The target is the phosphocarrier protein HPr from Thermoproteota.

Target sequence: MARKRTAVKLMNELGLSGRAASLFVETARKFKSHIIVQKDGEKADAKNLHKVLSLHAECGHTIVITAEGPDAEEAVSELVSLVKNRFGEMKKFRM

Starting binder sequence: SKMERYAKVFYEVLMEGEKIESAEDLLAAASKKAGSDEFSKAYAKLSKKPDELKLFERSLKRAQRVAKKSPEFAGDAARDLAFIAESQ

Predicted starting complex, target first:
Amino acid sequence: MARKRTAVKLMNELGLSGRAASLFVETARKFKSHIIVQKDGEKADAKNLHKVLSLHAECGHTIVITAEGPDAEEAVSELVSLVKNRFGEMKKFRM
Amino acid sequence: SKMERYAKVFYEVLMEGEKIESAEDLLAAASKKAGSDEFSKAYAKLSKKPDELKLFERSLKRAQRVAKKSPEFAGDAARDLAFIAESQ
């Protein structure tokens, strides 16, 4: 069983709420690993939308993603990539 | 779906710019807009669950900020409110 843990900063407008939270949870559910997302010591099962929303993780907050299981590295890598790509959110399109 | 319908009603209330200061205010305004006591009943259920009410109130504050500052995300924020209200 592999274990992977990475901290990443939320930079999207909605943070870990709205469509971003839904996408995070959907992505986490693709993996077999047990996945925990934390903010300020408060933990949430990354596969449970209510728990993820209850973290109240907003733009500018740092979250810690921990996965444990056969696909832990892939799970964390994909979730971190999702956060770094701001869940596909854009504050503005063009100038 | 029930969630999409709730989200649409909440979106309309948020974007109208009426003074909404609480979950009770939002759900009363939603009932009026829908012509139904459905949302007032949703408040009655929500108000009995302190953790869910707190989550809803926090989500409402974010939705109002989003509606004013970043309105392109207001529909998405309204979906949070709908999800919480519908899951009661």

Nothing here rests on measurement; all structures and effects on binding are computed predictions.

Introduced into the binder in step 1, Leu55Tyr/Ser70Glu gives a predicted affinity that is severely compromised relative to the starting design, which serves as the reference. There, Leu55 in helix 4 packs against target Leu53, and the loop residue Ser70 hydrogen-bonds to target Glu13. The variant has no reliable bound model. Glutamate may repel that target carboxylate and tyrosine may fit poorly, but the two effects cannot be separated.

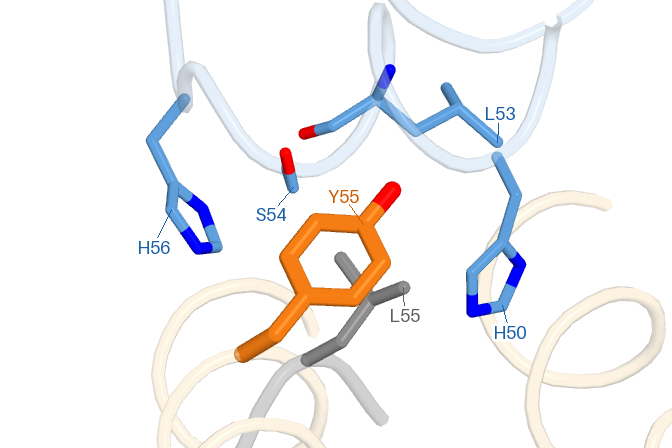
Binder Leu55Tyr, with the old side chain in gray, the new one in orange and target His50, Leu53, Ser54 and His56 in blue. These views use one predicted model apiece and draw its polar contacts as dashes; some don't hold up in repeat predictions, and the text doesn't count them.

All told, the Leu55Ile/Arg62Ala variant of step 2 is predicted to bind the target more weakly. In the reference, Arg62 in helix 4 lies against target Ser17 and hydrogen-bonds to it. An alanine side chain cannot make that bond, while isoleucine reshapes the group facing target Leu53. Either could contribute, as the variant's placement is uncertain.

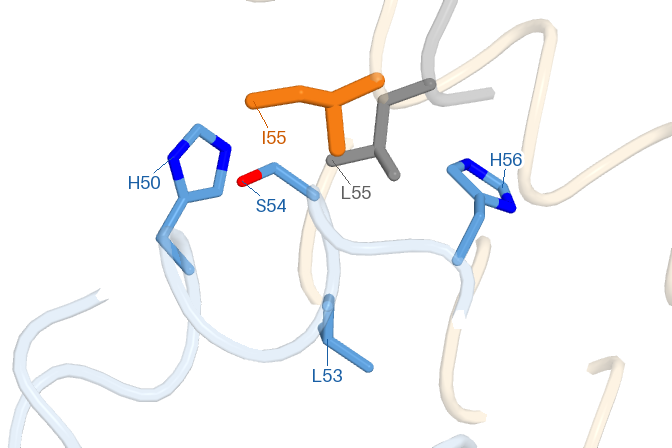
Binder Leu55Ile, shown with target His50, Leu53, Ser54 and His56.

In step 3, the Glu72Gln/Asp80His change seems to hurt predicted binding badly. Both positions lie in helix 5. Glu72 has no persistent partner, whereas Asp80 rests on target Ser17 and hydrogen-bonds to the backbone of target Gly18. A small carboxylate suits a backbone amide, making Asp80His the likelier cause, although no dependable complex is available to confirm this.

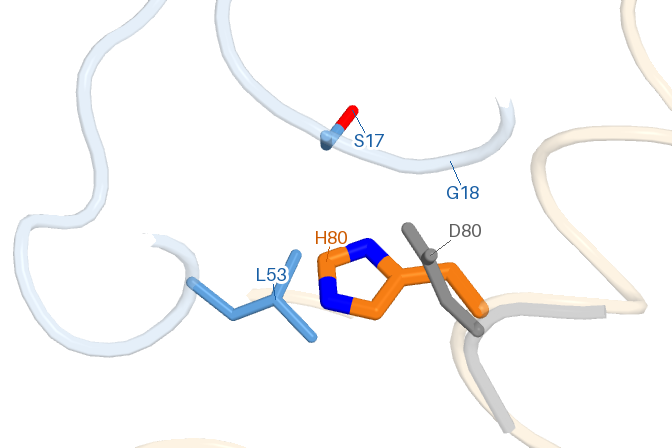
Binder Asp80His, shown with target Ser17, Gly18 and Leu53.

Introduced alone in step 4, Ser70Lys gives a computed affinity that is compromised. Lysine might seem a natural partner for target Glu13, yet the variant adopts no well-defined binding mode. The loop position may need the short-range hydrogen bond of serine more than a charge, a reading that also fits the glutamate tried in step 1.

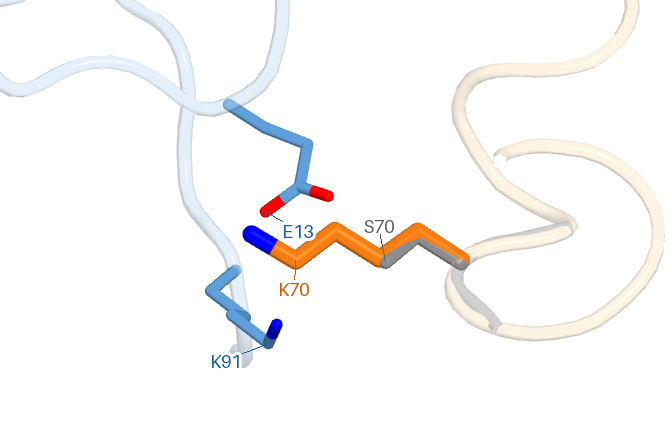
Binder Ser70Lys, overlaid on the earlier design's pose, with target Glu13 and Lys91.

Overall, the Val66Glu/Phe73Ser variant of step 5 is expected to bind far more weakly. Val66 in helix 4 and Phe73 in helix 5 both cover target Leu14, and the ring also meets target Glu13 and Glu89. The variant cannot be placed with confidence. An acid and a small hydroxyl group probably make poor surroundings for the target leucine.

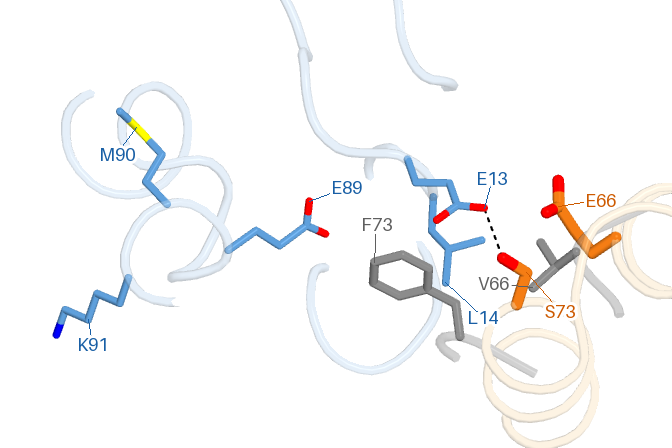
Binder Val66Glu/Phe73Ser, shown with target Glu13, Leu14, Glu89, Met90 and Lys91.

In step 6, the Phe73Gln/Asp76Val change seems to hurt modelled binding severely, and no trustworthy complex results. Both original helix 5 residues contact target Leu14. Valine is the more hydrophobic choice at position 76, but the pair gives up an aromatic ring and a carboxylate. Steps 5 and 6 both point to Phe73, although neither isolates it.

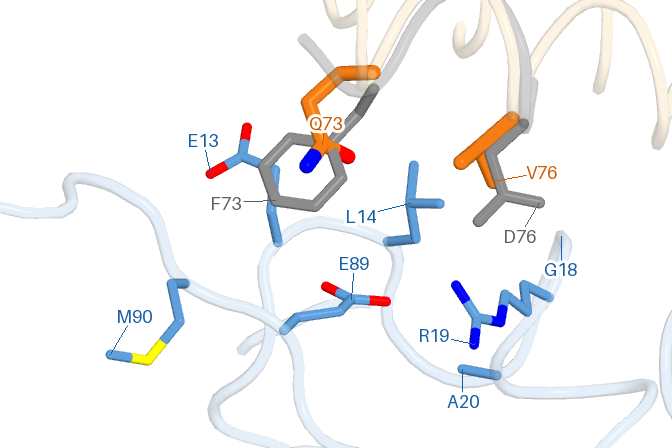
Binder Phe73Gln/Asp76Val, overlaid on the earlier design's pose, with target residues including Glu13, Leu14, Arg19 and Glu89.

Introduced into the binder in step 7, Phe83Tyr gives a predicted affinity that is improved. Phe83 in helix 5 sits on target Leu49 and Leu53. Tyrosine keeps both contacts and adds packing and a hydrogen bond with target His50; elsewhere, binder Arg79 comes to rest against target Arg19. The gain plausibly comes from reaching the histidine with little added bulk. This variant becomes the reference.

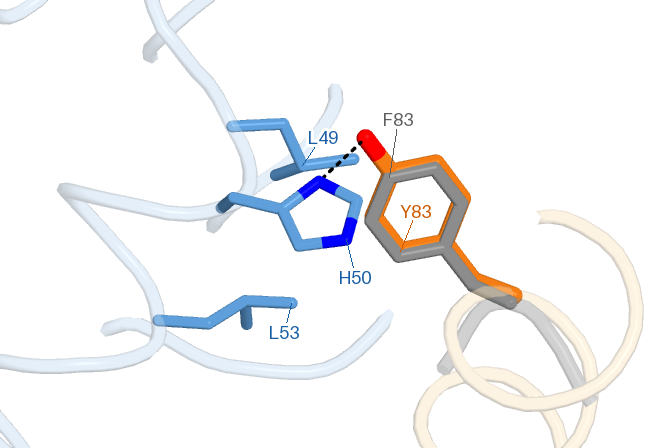
Binder Phe83Tyr, shown with target Leu49, His50 and Leu53.

All told, the Asp76Gln/Tyr83Met variant of step 8 is predicted to bind about as well as the reference. Gln76 keeps the contact with target Leu14 and the hydrogen bond to the target Arg19 backbone, loses target Gly18, and removes a negative charge near target Glu89. Met83 still touches target His50 and Leu53, but lacks the hydrogen bond and the contact with target Leu49. Binder Arg65 and Lys69 gain salt bridges to target Glu13, while Ser70 loses its bond there and Arg62 its bonds to target Leu14 and Glu58. Gains and losses may cancel, and neither mutation is kept.

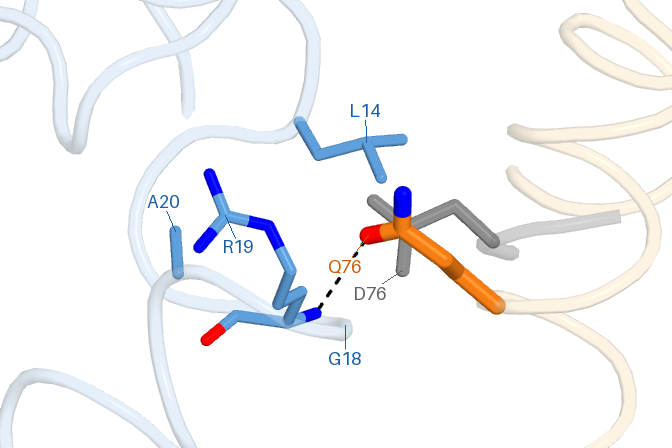
Binder Asp76Gln, shown with target Leu14, Gly18, Arg19 and Ala20.

In step 9, the Leu55Thr/Asp76Asn change seems to hurt predicted binding greatly, leaving the bound arrangement unresolved. Threonine offers target Leu53 less hydrophobic surface than leucine, and asparagine neutralizes the side chain beside target Arg19. Since an amide at position 76 is tolerated in step 8, suspicion falls on Leu55Thr, though asparagine and glutamine need not behave alike.

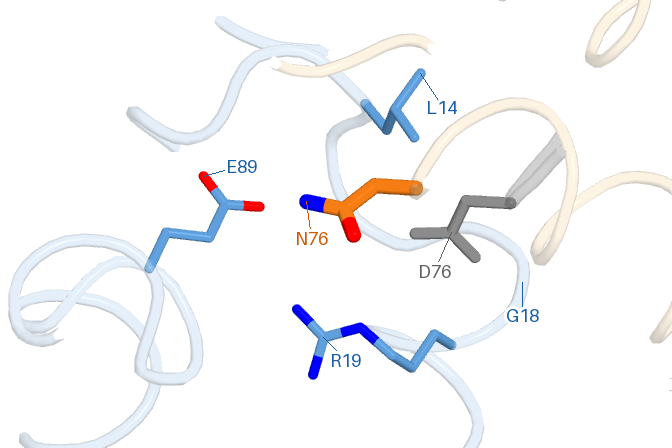
Binder Asp76Asn, shown with target Leu14, Gly18, Arg19 and Glu89.

Introduced together in step 10, Leu55Tyr/Tyr83Trp gives a computed affinity that is heavily compromised. In the reference, Leu55 and Tyr83 converge on target Leu53 from neighbouring helices. Enlarging both may overcrowd this patch, although the variant yields no credible geometry in which to check.

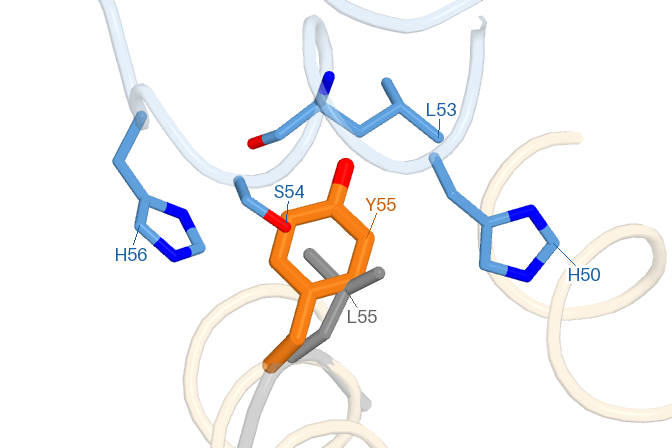
Binder Leu55Tyr, overlaid on the earlier design's pose, with target His50, Leu53, Ser54 and His56.

Taken as a whole, the Arg65Tyr/Arg79Thr variant of step 11 is expected to bind much more weakly. Arg65 in helix 4 only grazes target Glu58, and Arg79 in helix 5 lies against the similarly charged target Arg19. Both look dispensable, yet the variant finds no settled position on the target. The reference contacts do not explain so large a loss.

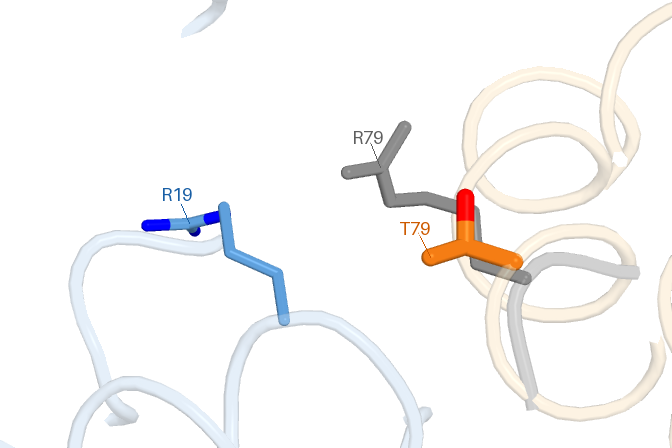
Binder Arg79Thr, shown with target Arg19.

In step 12, the Arg62Lys/Asp80Ala change seems to hurt modelled binding sharply. In the reference, Arg62 both hydrogen-bonds to the backbone of target Leu14 and forms a salt bridge with target Glu58, while Asp80 bonds to the target Gly18 backbone. Lysine keeps the charge but may not bridge two partners as a guanidinium group can, and alanine has no side-chain acceptor. Without a reliable complex, both explanations remain tentative.

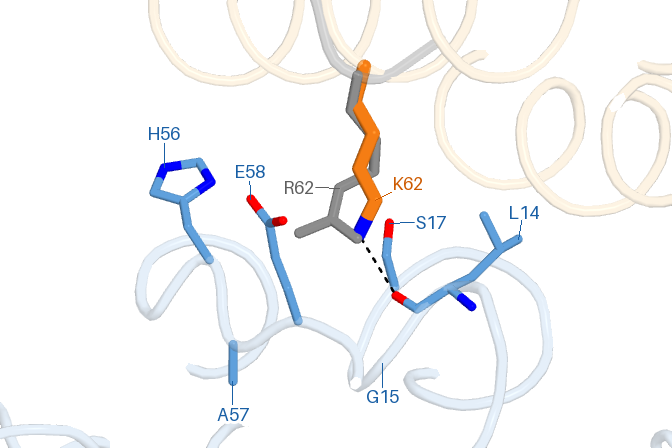
Binder Arg62Lys, shown with target Leu14, Gly15, Ser17, His56, Ala57 and Glu58.

Introduced into helix 5 in step 13, Ala77Met/Glu86Ala gives a predicted affinity that is greatly improved. Ala77 only brushes target Leu14, and Met77 touches target Leu14, Ser17 and Gly18 just as lightly. Position 86 has no stable contact before or after. Elsewhere, binder Glu52 gains packing against target His50, binder Leu55 moves from target Leu53 to His50 and Ser54, and binder Arg79 leaves target Arg19, ending a like-charge encounter. The mutated residues' own contacts do not account for the gain, which may reflect a reseating of the binder. Neither mutation can be credited alone, and both enter the reference.

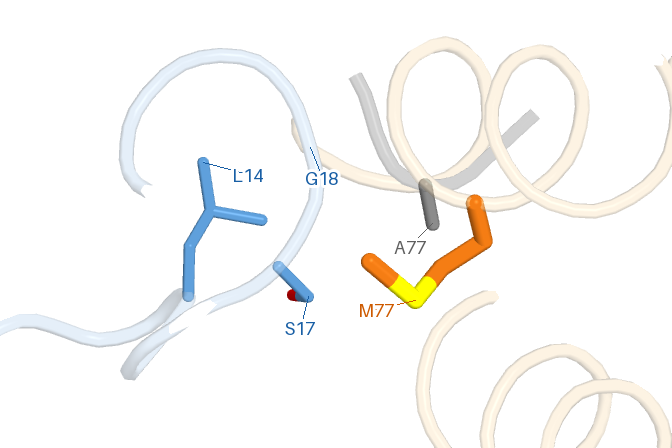
Binder Ala77Met, shown with target Leu14, Ser17 and Gly18.

All told, the Glu52Phe/Leu55Ser variant of step 14 is predicted to bind more weakly than this new reference. In helix 4, Phe52 still lies against target His50 but cannot make the hydrogen bond that glutamate does. Ser55 trades packing against target His50 and Ser54 for a hydrogen bond to the latter, and binder Tyr83 loses target Leu53. The new bond apparently does not repay these losses.

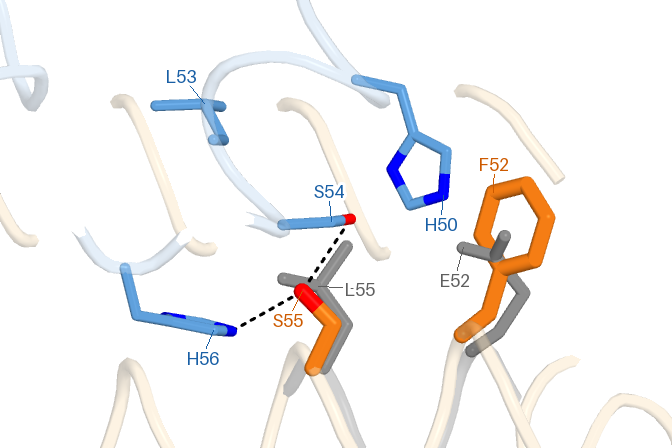
Binder Glu52Phe/Leu55Ser, shown with target His50, Leu53, Ser54 and His56.

In step 15, the Tyr83Trp change seems to hurt computed binding. Tryptophan meets target Leu49, His50 and Leu53 just as tyrosine does, and binder Leu55 regains target Leu53. Tyr83 no longer hydrogen-bonds to target His50 in this reference, so no lost contact explains the result. The larger indole may simply fit the patch less well.

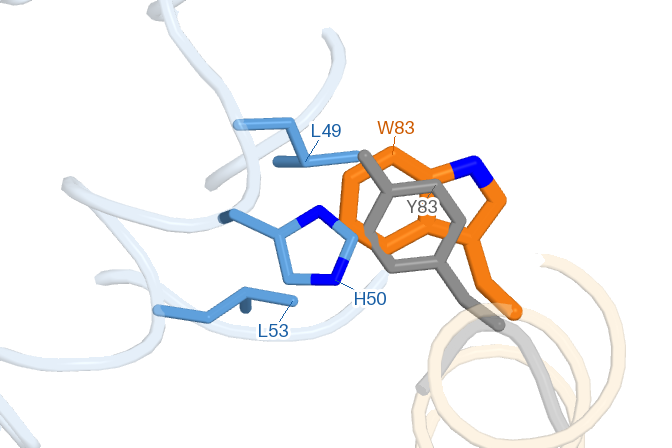
Binder Tyr83Trp, shown with target Leu49, His50 and Leu53.

Overall, the Ser59Asn/Asp80Leu variant of step 16 is expected to bind far more weakly, with no convincing bound structure. Ser59 in helix 4 only skims target His56, whereas Asp80 bonds to the target Gly18 backbone and touches target Leu53. Leucine could supply packing but not the hydrogen bond. Every replacement of Asp80 accompanies a large predicted loss, which suggests that this bond matters, although each comes with a second mutation.

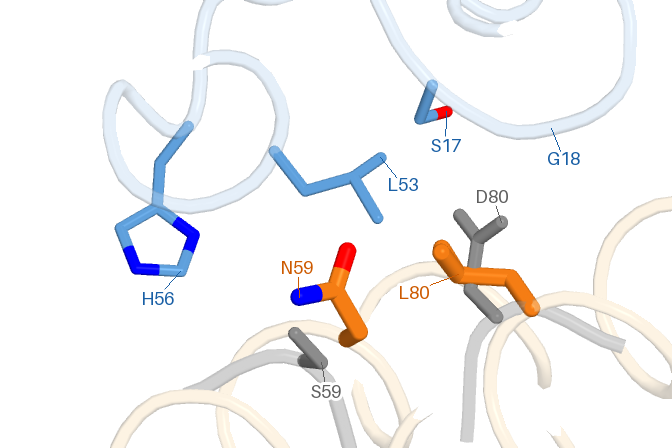
Binder Ser59Asn/Asp80Leu, shown with target Ser17, Gly18, Leu53 and His56.

The best design is the step 13 variant, which carries Ala77Met/Phe83Tyr/Glu86Ala. It is predicted to bind far better than the starting design, and its interface is modelled with confidence.

Final binder sequence: SKMERYAKVFYEVLMEGEKIESAEDLLAAASKKAGSDEFSKAYAKLSKKPDELKLFERSLKRAQRVAKKSPEFAGDMARDLAYIAASQ

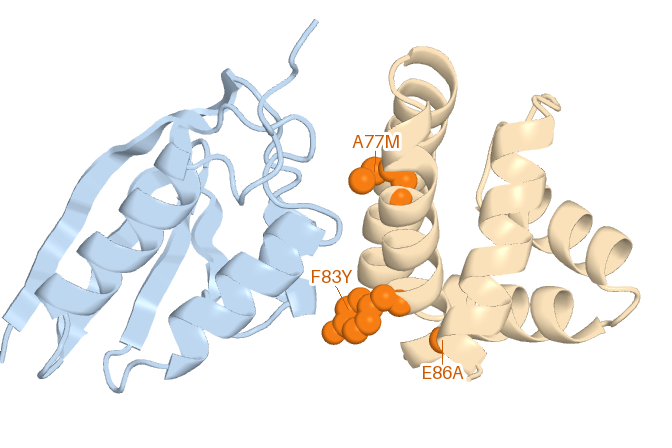
The whole final complex, with the target in pale blue, the binder in pale orange and side chains that differ from the start as orange spheres.

The predictions favor a binder whose helices 4 and 5 cover two hydrophobic patches and hydrogen-bond to the nearby target backbone. Target Leu14 appears to want a large nonpolar partner such as Phe73. The patch formed by target Leu49, His50 and Leu53 prefers tyrosine at binder position 83 to phenylalanine or tryptophan, with methionine tolerated alongside Asp76Gln. Beside it, binder Leu55 supplies medium-sized aliphatic packing, and Glu52 a hydrogen bond to target His50.

Among the binder's polar residues, the models favor Asp80 for the target Gly18 backbone, aspartate or possibly glutamine at 76 for target Arg19, and Arg62 for target Ser17 and the backbone of target Glu13 and Leu14. Binder Arg65 pairs with target Glu58, the small Ser70 bonds to target Glu13, and Arg58 rests on target His56. Met77 and Ala86 are favored as a pair despite little direct contact.

The predictions argue most directly against lysine at binder position 70 and tryptophan at 83. On the less certain evidence of paired mutations, they also discourage replacing Leu55, Arg62, Phe73 or Asp80, or removing Arg65 and Arg79 together.